The target is the flagellar assembly protein FliW from Thermithiobacillus.

Target sequence: MNNSTTITTRFGPLHPDASKQLQCLSPILGFEDLRQFILLDVPDYRPFLWLQSLEEPGLAFVLTEPRYFGLHYDLAECARQQKLAVEQLRLLVMVILPENASESIRAHKLGPLWFDAAQRSFGQWVIDAGQVRDGVLAAAGELDQESGGTAELPCMVLAPAGGAS

Starting minibinder: MSEEEKKRIVFVLLLRYVLGGDEKALEELSKYSDEFIDEVEEEGIKYFKKPFGDDEELEEFLKNF

Computed backbone of the complex, before any changes:
Amino acid sequence: MNNSTTITTRFGPLHPDASKQLQCLSPILGFEDLRQFILLDVPDYRPFLWLQSLEEPGLAFVLTEPRYFGLHYDLAECARQQKLAVEQLRLLVMVILPENASESIRAHKLGPLWFDAAQRSFGQWVIDAGQVRDGVLAAAGELDQESGGTAELPCMVLAPAGGAS
Amino acid sequence: MSEEEKKRIVFVLLLRYVLGGDEKALEELSKYSDEFIDEVEEEGIKYFKKPFGDDEELEEFLKNF
């Protein structure tokens, strides 16, 4: 298999650099067969990032930092459960872009992705209700009880720019 | 619909198009002027980042890629 082969993504052709590939060690729920990804940024749209599958070119996940949704995770506990060095560990959350644009964007609060840049690996940390009760996740602001595993992003345009009251 | 509601809707459409590749969102965006869309894009990104300070940790993380 030629790892430098051009792939066609929903964002156009991509020439993945083998040195930038990430190995998925703990699969994303619902996507258990996908193990090779790259992490891409969009400079004008930081802090949003793409986690692009190299195996299914039409598939990418939108990620950002938990703090932008008011989410704070116990990183030491994640490191313990994943058997990783906490100093090498970073967490990102998957962003949900709603089909109805009148709804807020959300994050998957019970399934953050851990990243280890030194090993160039990542995985999903699946958090259950007992762990939430034990404090591995703290959330600033109100969470909709019907959201289950999501946190709602505050409106990004709360300050009017063109005379709306 | 308030101006705030319109801006929120347009920002979601922008994210769906730019980040999600959703061509249907592009069709909906065409209902708004380019000037309004540009304003929403700039304001939305700045607001999203502003409450939490800089993104030094993310920038440092990305340097390893």

Every structure here is computed, and every effect on binding is a prediction drawn from those structures, with nothing measured.

## Candidate 1

We begin with three binder mutations: G to A at position 44, P to K at 51 and L to F at 58. This variant's predicted affinity rises above the starting design's. In helix 4, L58 rests on target P47, whereas the larger F58 reaches target L49, E65 and L92. Neither A44 nor K51 makes steady contact, though replacing glycine and proline may firm up helix 3. We can't divide the credit, and all three carry forward in the running best.

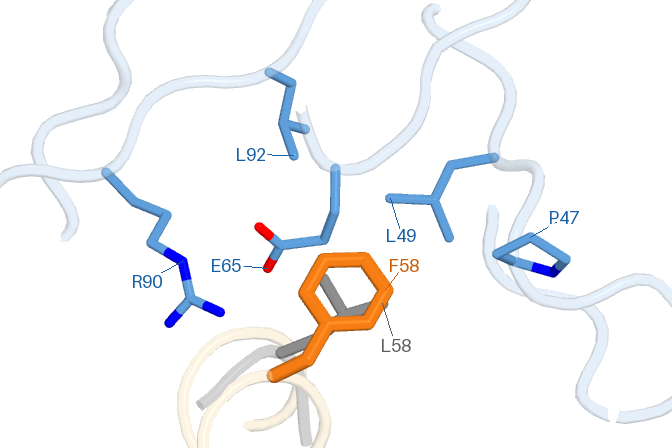
L to F at position 58 near target P47, L49, E65 and L92, with the old side chain gray, the new one orange and target residues blue. In every panel, a dashed line is a polar contact in that particular model; some don't hold up in repeat predictions, and the text doesn't count them.

## Candidate 2

Take L to A at position 15 and E to Q at 43. The bottom line is that predicted binding is unaffected. In helix 1, L15 lies against target P98 and I105, while alanine only grazes L97 and I105. Q43 picks up a faint contact with target V157. The leucine's bulk appears dispensable, but without a gain we keep neither mutation.

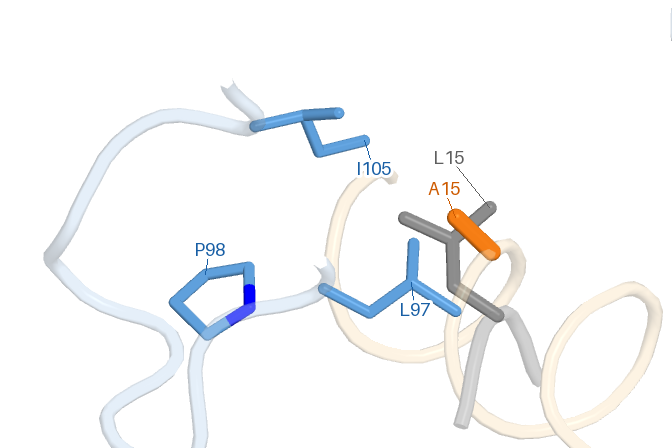
L to A at position 15, with target L97, P98 and I105.

## Candidate 3

With D to E at position 55 and E to K at 59, predicted affinity is retained from the running best, which stays in place. Loop residue D55 pairs with target R67 and hydrogen-bonds to Y68, though it sits near the like-charged E65. Binder E55 pairs with target R46 instead, while K59 turns its own position's salt bridge to R46 into a like-charge encounter. These effects may cancel.

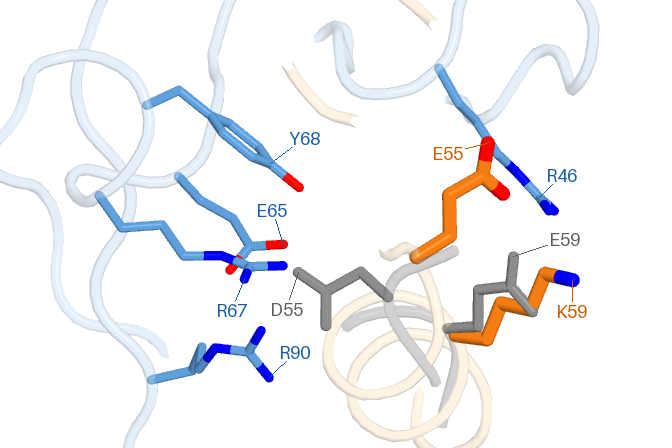
D to E at position 55 and E to K at 59, with target R46, E65, R67 and Y68.

## Candidate 4

Now repeat those two mutations and add R to M at position 8. The predicted verdict is strongly destabilizing for binding, and we drop the set. Because the pair alone is neutral, this singles out the loss of R8, at least in that background. R8 in helix 1 leans on target A159, but the variant has no reliable modelled placement, so contacts can't tell us why.

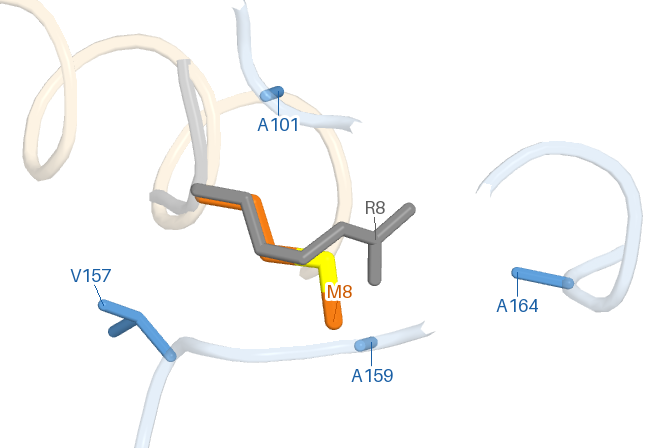
R to M at position 8, overlaid on the earlier design's pose, with target V157 and A159.

## Candidate 5

For F to L at position 52 and F to W at 58, the predicted outcome against the running best is a loss. F52 in helix 3 covers target P47, Y68 and L153. Leucine keeps only P47 of that packing, with backbone hydrogen bonds to R67 and Y68. W58 spreads toward target R46, P47 and R90 but leaves L92. Either the missing ring or the oversized one could be responsible.

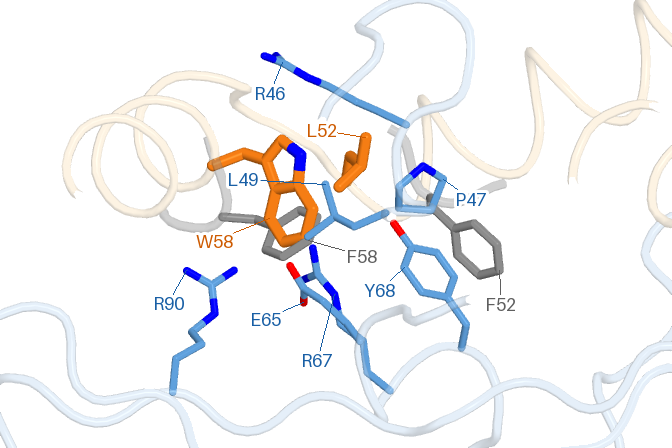
F to W at position 58 and F to L at 52, with target R46, P47, L49, R67 and Y68.

## Candidate 6

With L to A at position 19 and F to M at 48, affinity probably sinks far below the running best. L19 in helix 1 nestles among target F48, W50, V62 and L97, and its backbone hydrogen-bonds to R10 and W50. Alanine only rests on W50. In helix 3, binder M48 keeps target P47 but trades F48 and I105 for Y68 and M156. Both mutations plausibly loosen the same hydrophobic patch.

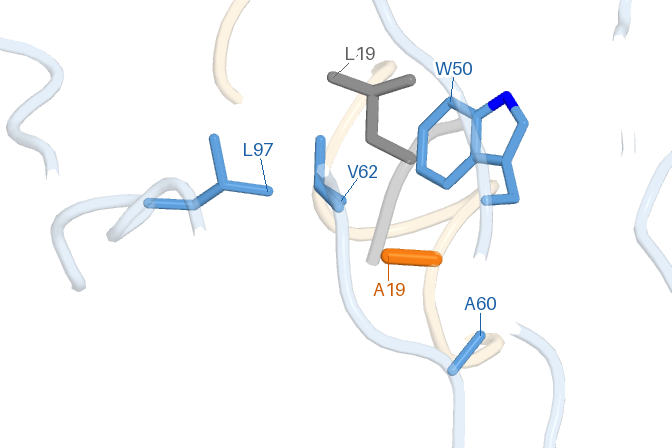
L to A at position 19, with the old binder overlaid on the new pose, near target W50, V62 and L97.

## Candidate 7

The bottom line on R to E at position 16 and L to E at 19 is much poorer predicted binding. R16 hydrogen-bonds to the backbone of target P98 and lies along E99, whereas E16 just touches L97. Binder E19 loses target F48 and W50, and the binder shifts. An acid among hydrophobic residues is probably costly, as is another near target E99.

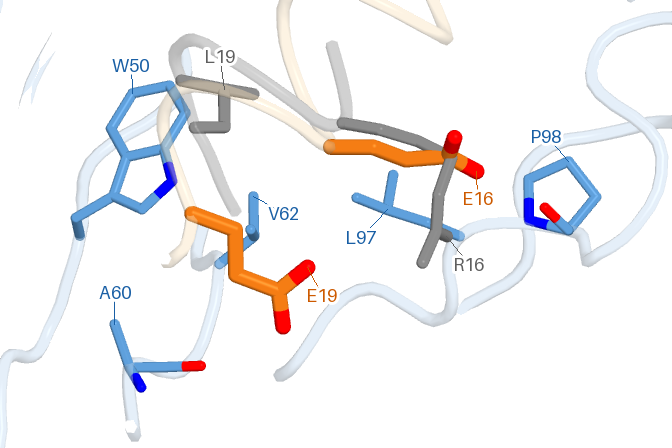
L to E at position 19 and R to E at 16, with the old binder overlaid on the new pose, near target W50, V62, L97 and P98.

## Candidate 8

After Y to F at position 47, K to M at 51 and F to L at 58, modelled affinity holds at the level of the running best, which we keep. The ring at 47 moves from target M156 to L158, and position 51 still has no steady partner. L58 touches target R46, P47, L49 and E65. Since leucine serves here, we should be wary of crediting the first gain to F58 alone.

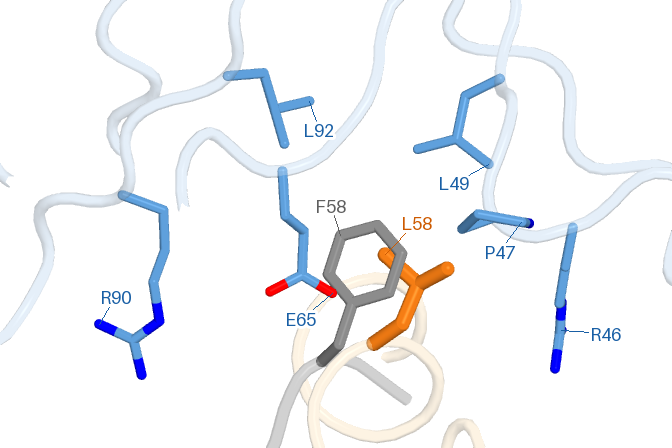
F to L at position 58, with target R46, P47, L49, E65 and L92.

## Candidate 9

Here we have I to L at position 45 and F to N at 61. The computed verdict is neutral for binding, so the running best stands. L45 in helix 3 settles on target Y45, which isoleucine only brushes. N61 gives up the ring's packing on target R90 and F115 but hydrogen-bonds to E65, which may compensate.

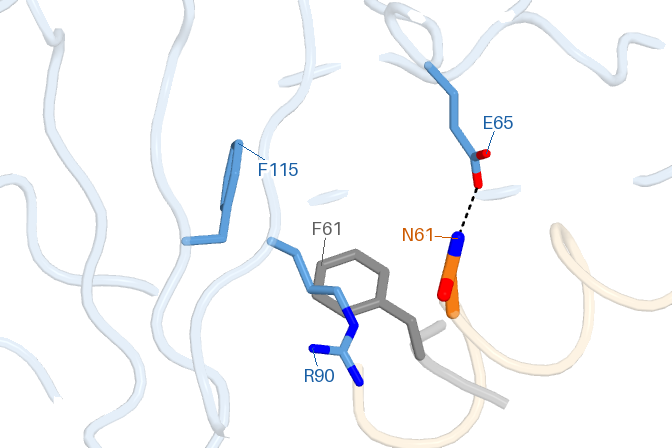
F to N at position 61, with target E65, R90 and F115.

## Candidate 10

For F to I at position 11, E to D at 41 and E to V at 57, the predicted result is a loss relative to the running best. Position 11 slides from target C155 and V157 to L158 and A159. The shorter D41 misses the hydrogen bond to target Y45, and V57 loses a backbone hydrogen bond to target R90. Any of these could contribute.

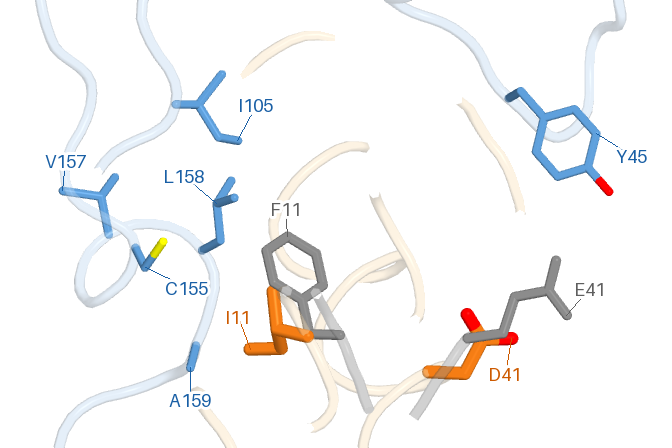
F to I at position 11 and E to D at 41, with target Y45, C155, V157, L158 and A159.

## Candidate 11

With I to V at position 9 and N to E at 64, affinity probably rises above the running best, and both carry forward. The direct contacts explain little. Position 9 still skims target A101, and position 64 keeps its packing on A117 and backbone hydrogen bond to R120. Elsewhere, binder E57 gains a salt bridge to target R67, and binder F11 and F48 reach M156. Extra negative charge may suit the target arginines around helix 4.

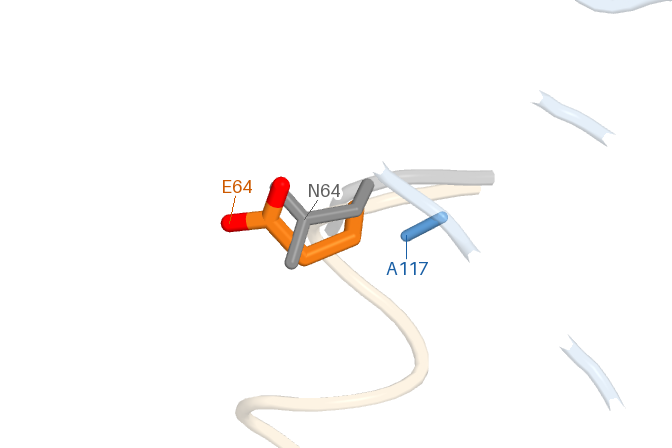
N to E at position 64, with target A117.

## Candidate 12

Next come E to A at position 4 and L to G at 19. The bottom line is far poorer predicted binding. A4 gains contact with target P160, but glycine has no side chain to fill the site around target W50, and the binder moves. Alanine, glutamate and glycine at 19 all accompany large losses. Each comes with another mutation, yet the pattern suggests that leucine is an anchor.

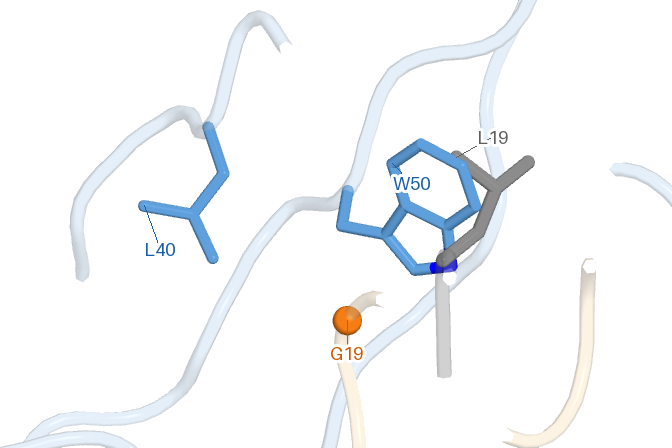
L to G at position 19, with the old binder overlaid on the new pose, near target L40 and W50.

## Candidate 13

With E to D at position 57, L to Q at 62 and F to I at 65, predicted affinity is diminished versus the running best. D57 loses the salt bridge to target R67. Polar Q62 leaves target R46 and L49 for D41. At the binder's tip, I65 keeps target L22, L39 and A117 but loses F115, despite a new backbone hydrogen bond to R120. Reach and hydrophobic coverage may both matter here.

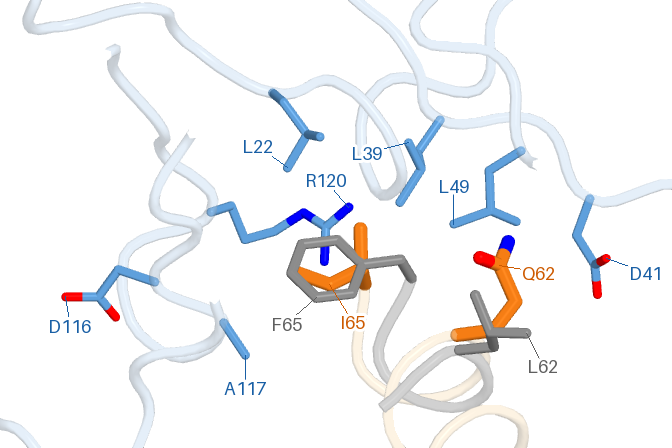
F to I at position 65 and L to Q at 62, with target L22, L39, D41, L49, A117 and R120.

## Candidate 14

Consider R to V at position 16 with F to L at 52. The modelled verdict is strongly destabilizing for binding. V16 touches target P98 but can form neither arginine's hydrogen bond to that backbone nor its salt bridge to E99. L52 keeps target P47 and Y68 and adds R46. The lost polar contacts are the clearer suspect, although L52 also appears in an earlier loss.

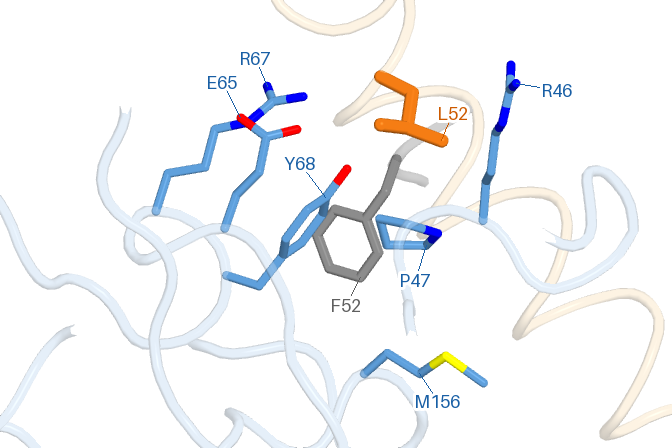
F to L at position 52, with target R46, P47 and Y68.

## Candidate 15

For E to S at position 5, R to N at 16 and V to T at 18, the computed outcome against the running best is a loss. Position 5 has no steady contact either way, and T18 still rests on target Y45. N16 preserves the hydrogen bond to the backbone of target P98 but loses E99. That partial substitute may be why this loss is milder than those with glutamate or valine at 16.

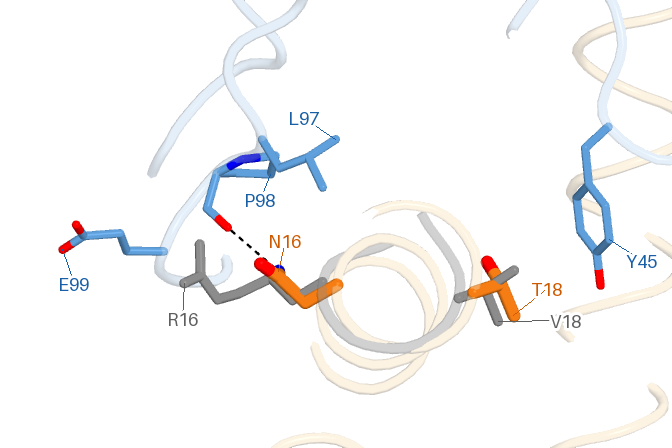
R to N at position 16 and V to T at 18, with target Y45, P98 and E99.

## Candidate 16

With G to D at position 21, V to I at 40 and E to L at 41, affinity probably falls below the running best. Loop position 21 stays at the fringe of target R10, and I40 loses a faint contact with target L158. L41 cannot hydrogen-bond to target Y45. The binder also shifts and R16 loses its salt bridge to target E99, so the cause is hard to localize.

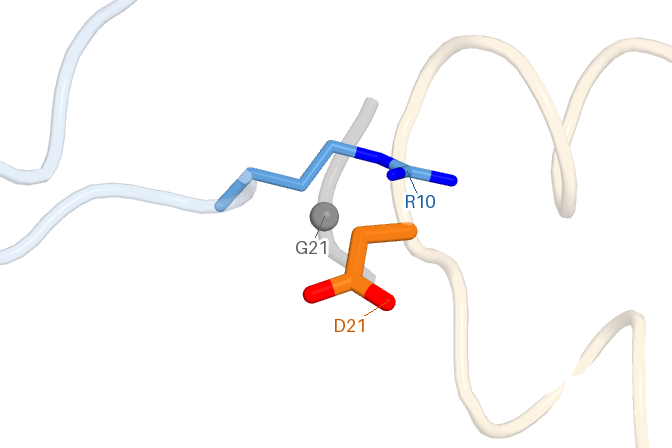
G to D at position 21, with target R10.

## Candidate 17

The bottom line on F to N at position 52 and D to W at 55 is much weaker predicted binding. N52 swaps packing on target P47 and Y68 for hydrogen bonds to R67 and Y68. W55 abandons aspartate's bonds to those two residues and lies on R46 and P47, and the pose changes. This patch seems to prefer a ring at 52 and an acid at 55.

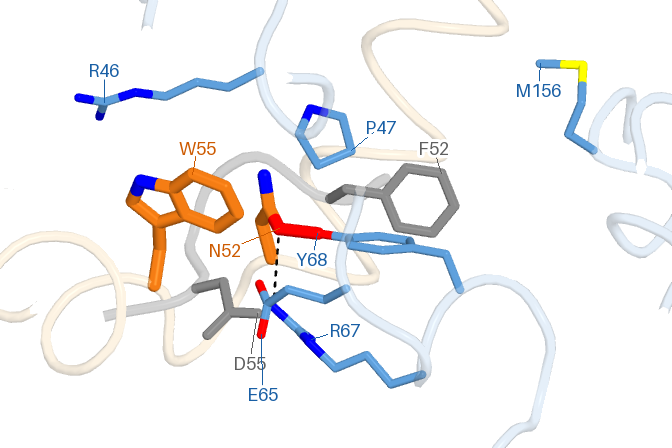
D to W at position 55 and F to N at 52, with target R46, P47, R67 and Y68.

## Candidate 18

After E to D at position 4 and I to V at 45, expected affinity is lower than that of the running best. D4 just brushes target A159, while V45 loses isoleucine's contact with target D44. Binder R16, E41 and E57 also lose polar links to the target. As the candidate with L45 holds level, that position may need more bulk than valine offers.

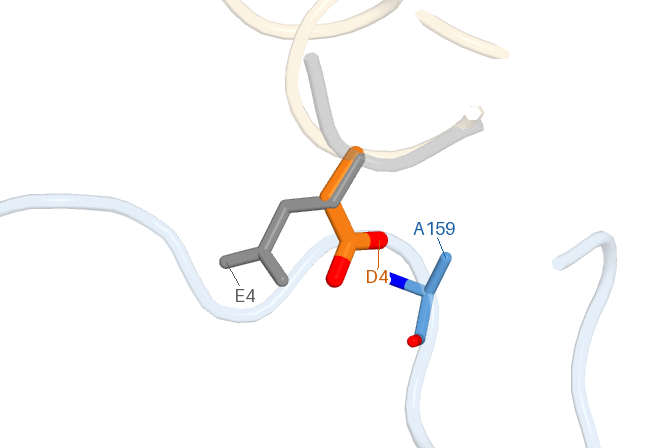
E to D at position 4, with the old binder overlaid on the new pose, near target A159.

## Candidate 19

Take L to R at position 15 and I to V at 37. The predicted verdict is stabilizing for binding, and both mutations join the running best. R15 gives up leucine's packing on target P98 and I105, and only grazes Y45, L97 and I105. Position 37 makes no steady contact before or after, while binder F65 gains target D116. These contacts don't explain the gain, though the earlier alanine also suggests that 15 needn't pack tightly.

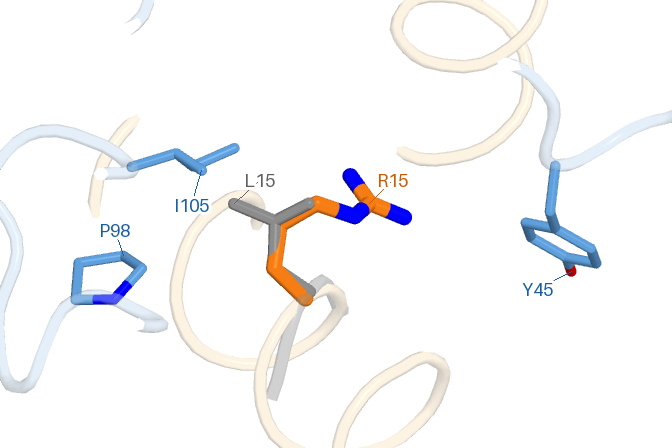
L to R at position 15, with target Y45, P98 and I105.

## What FliW wants from a binder

The overall best is candidate 19, which carries V9, R15, V37, A44, K51, F58 and E64. It has a confidently modelled interface and is predicted to bind far better than the start.

Final sequence: MSEEEKKRVVFVLLRRYVLGGDEKALEELSKYSDEFVDEVEEEAIKYFKKKFGDDEEFEEFLKEF

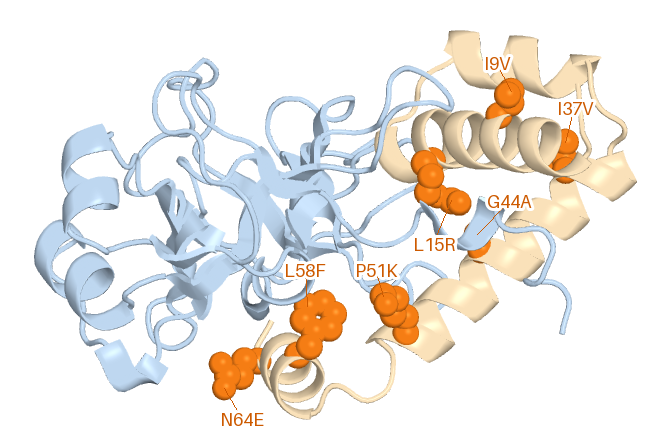
The whole final complex, with the target pale blue, the binder pale orange and side chains that differ from the start as orange spheres.

Most of our evidence comes from grouped mutations, so read these as tendencies. On helix 1, the predictions favor leucine at 19 against target F48, W50 and L97, arginine at 16 for target P98 and E99, and keeping R8. On helix 3, they favor phenylalanines at 48 and 52 around target P47, isoleucine or leucine at 45, and glutamate at 41 facing target Y45.

From there to the binder's tip, they favor hydrophobic residues amid acids. F58 or L58, along with L62, covers target L49, and F65 meets target L22, L39 and F115. Binder D55 and E57 pair with target R67, E59 with R46, and E64 with R90 in the final model. Positions 15, 47, 59 and 61 appear more forgiving.

The predictions argue against shrinking or charging position 19, removing arginine at 8 or 16, giving up the ring at 52, and shortening or removing the acids at 41 and 57. Tryptophan at 55 or 58 also appears only in candidates with predicted losses, so extra bulk is best treated with caution.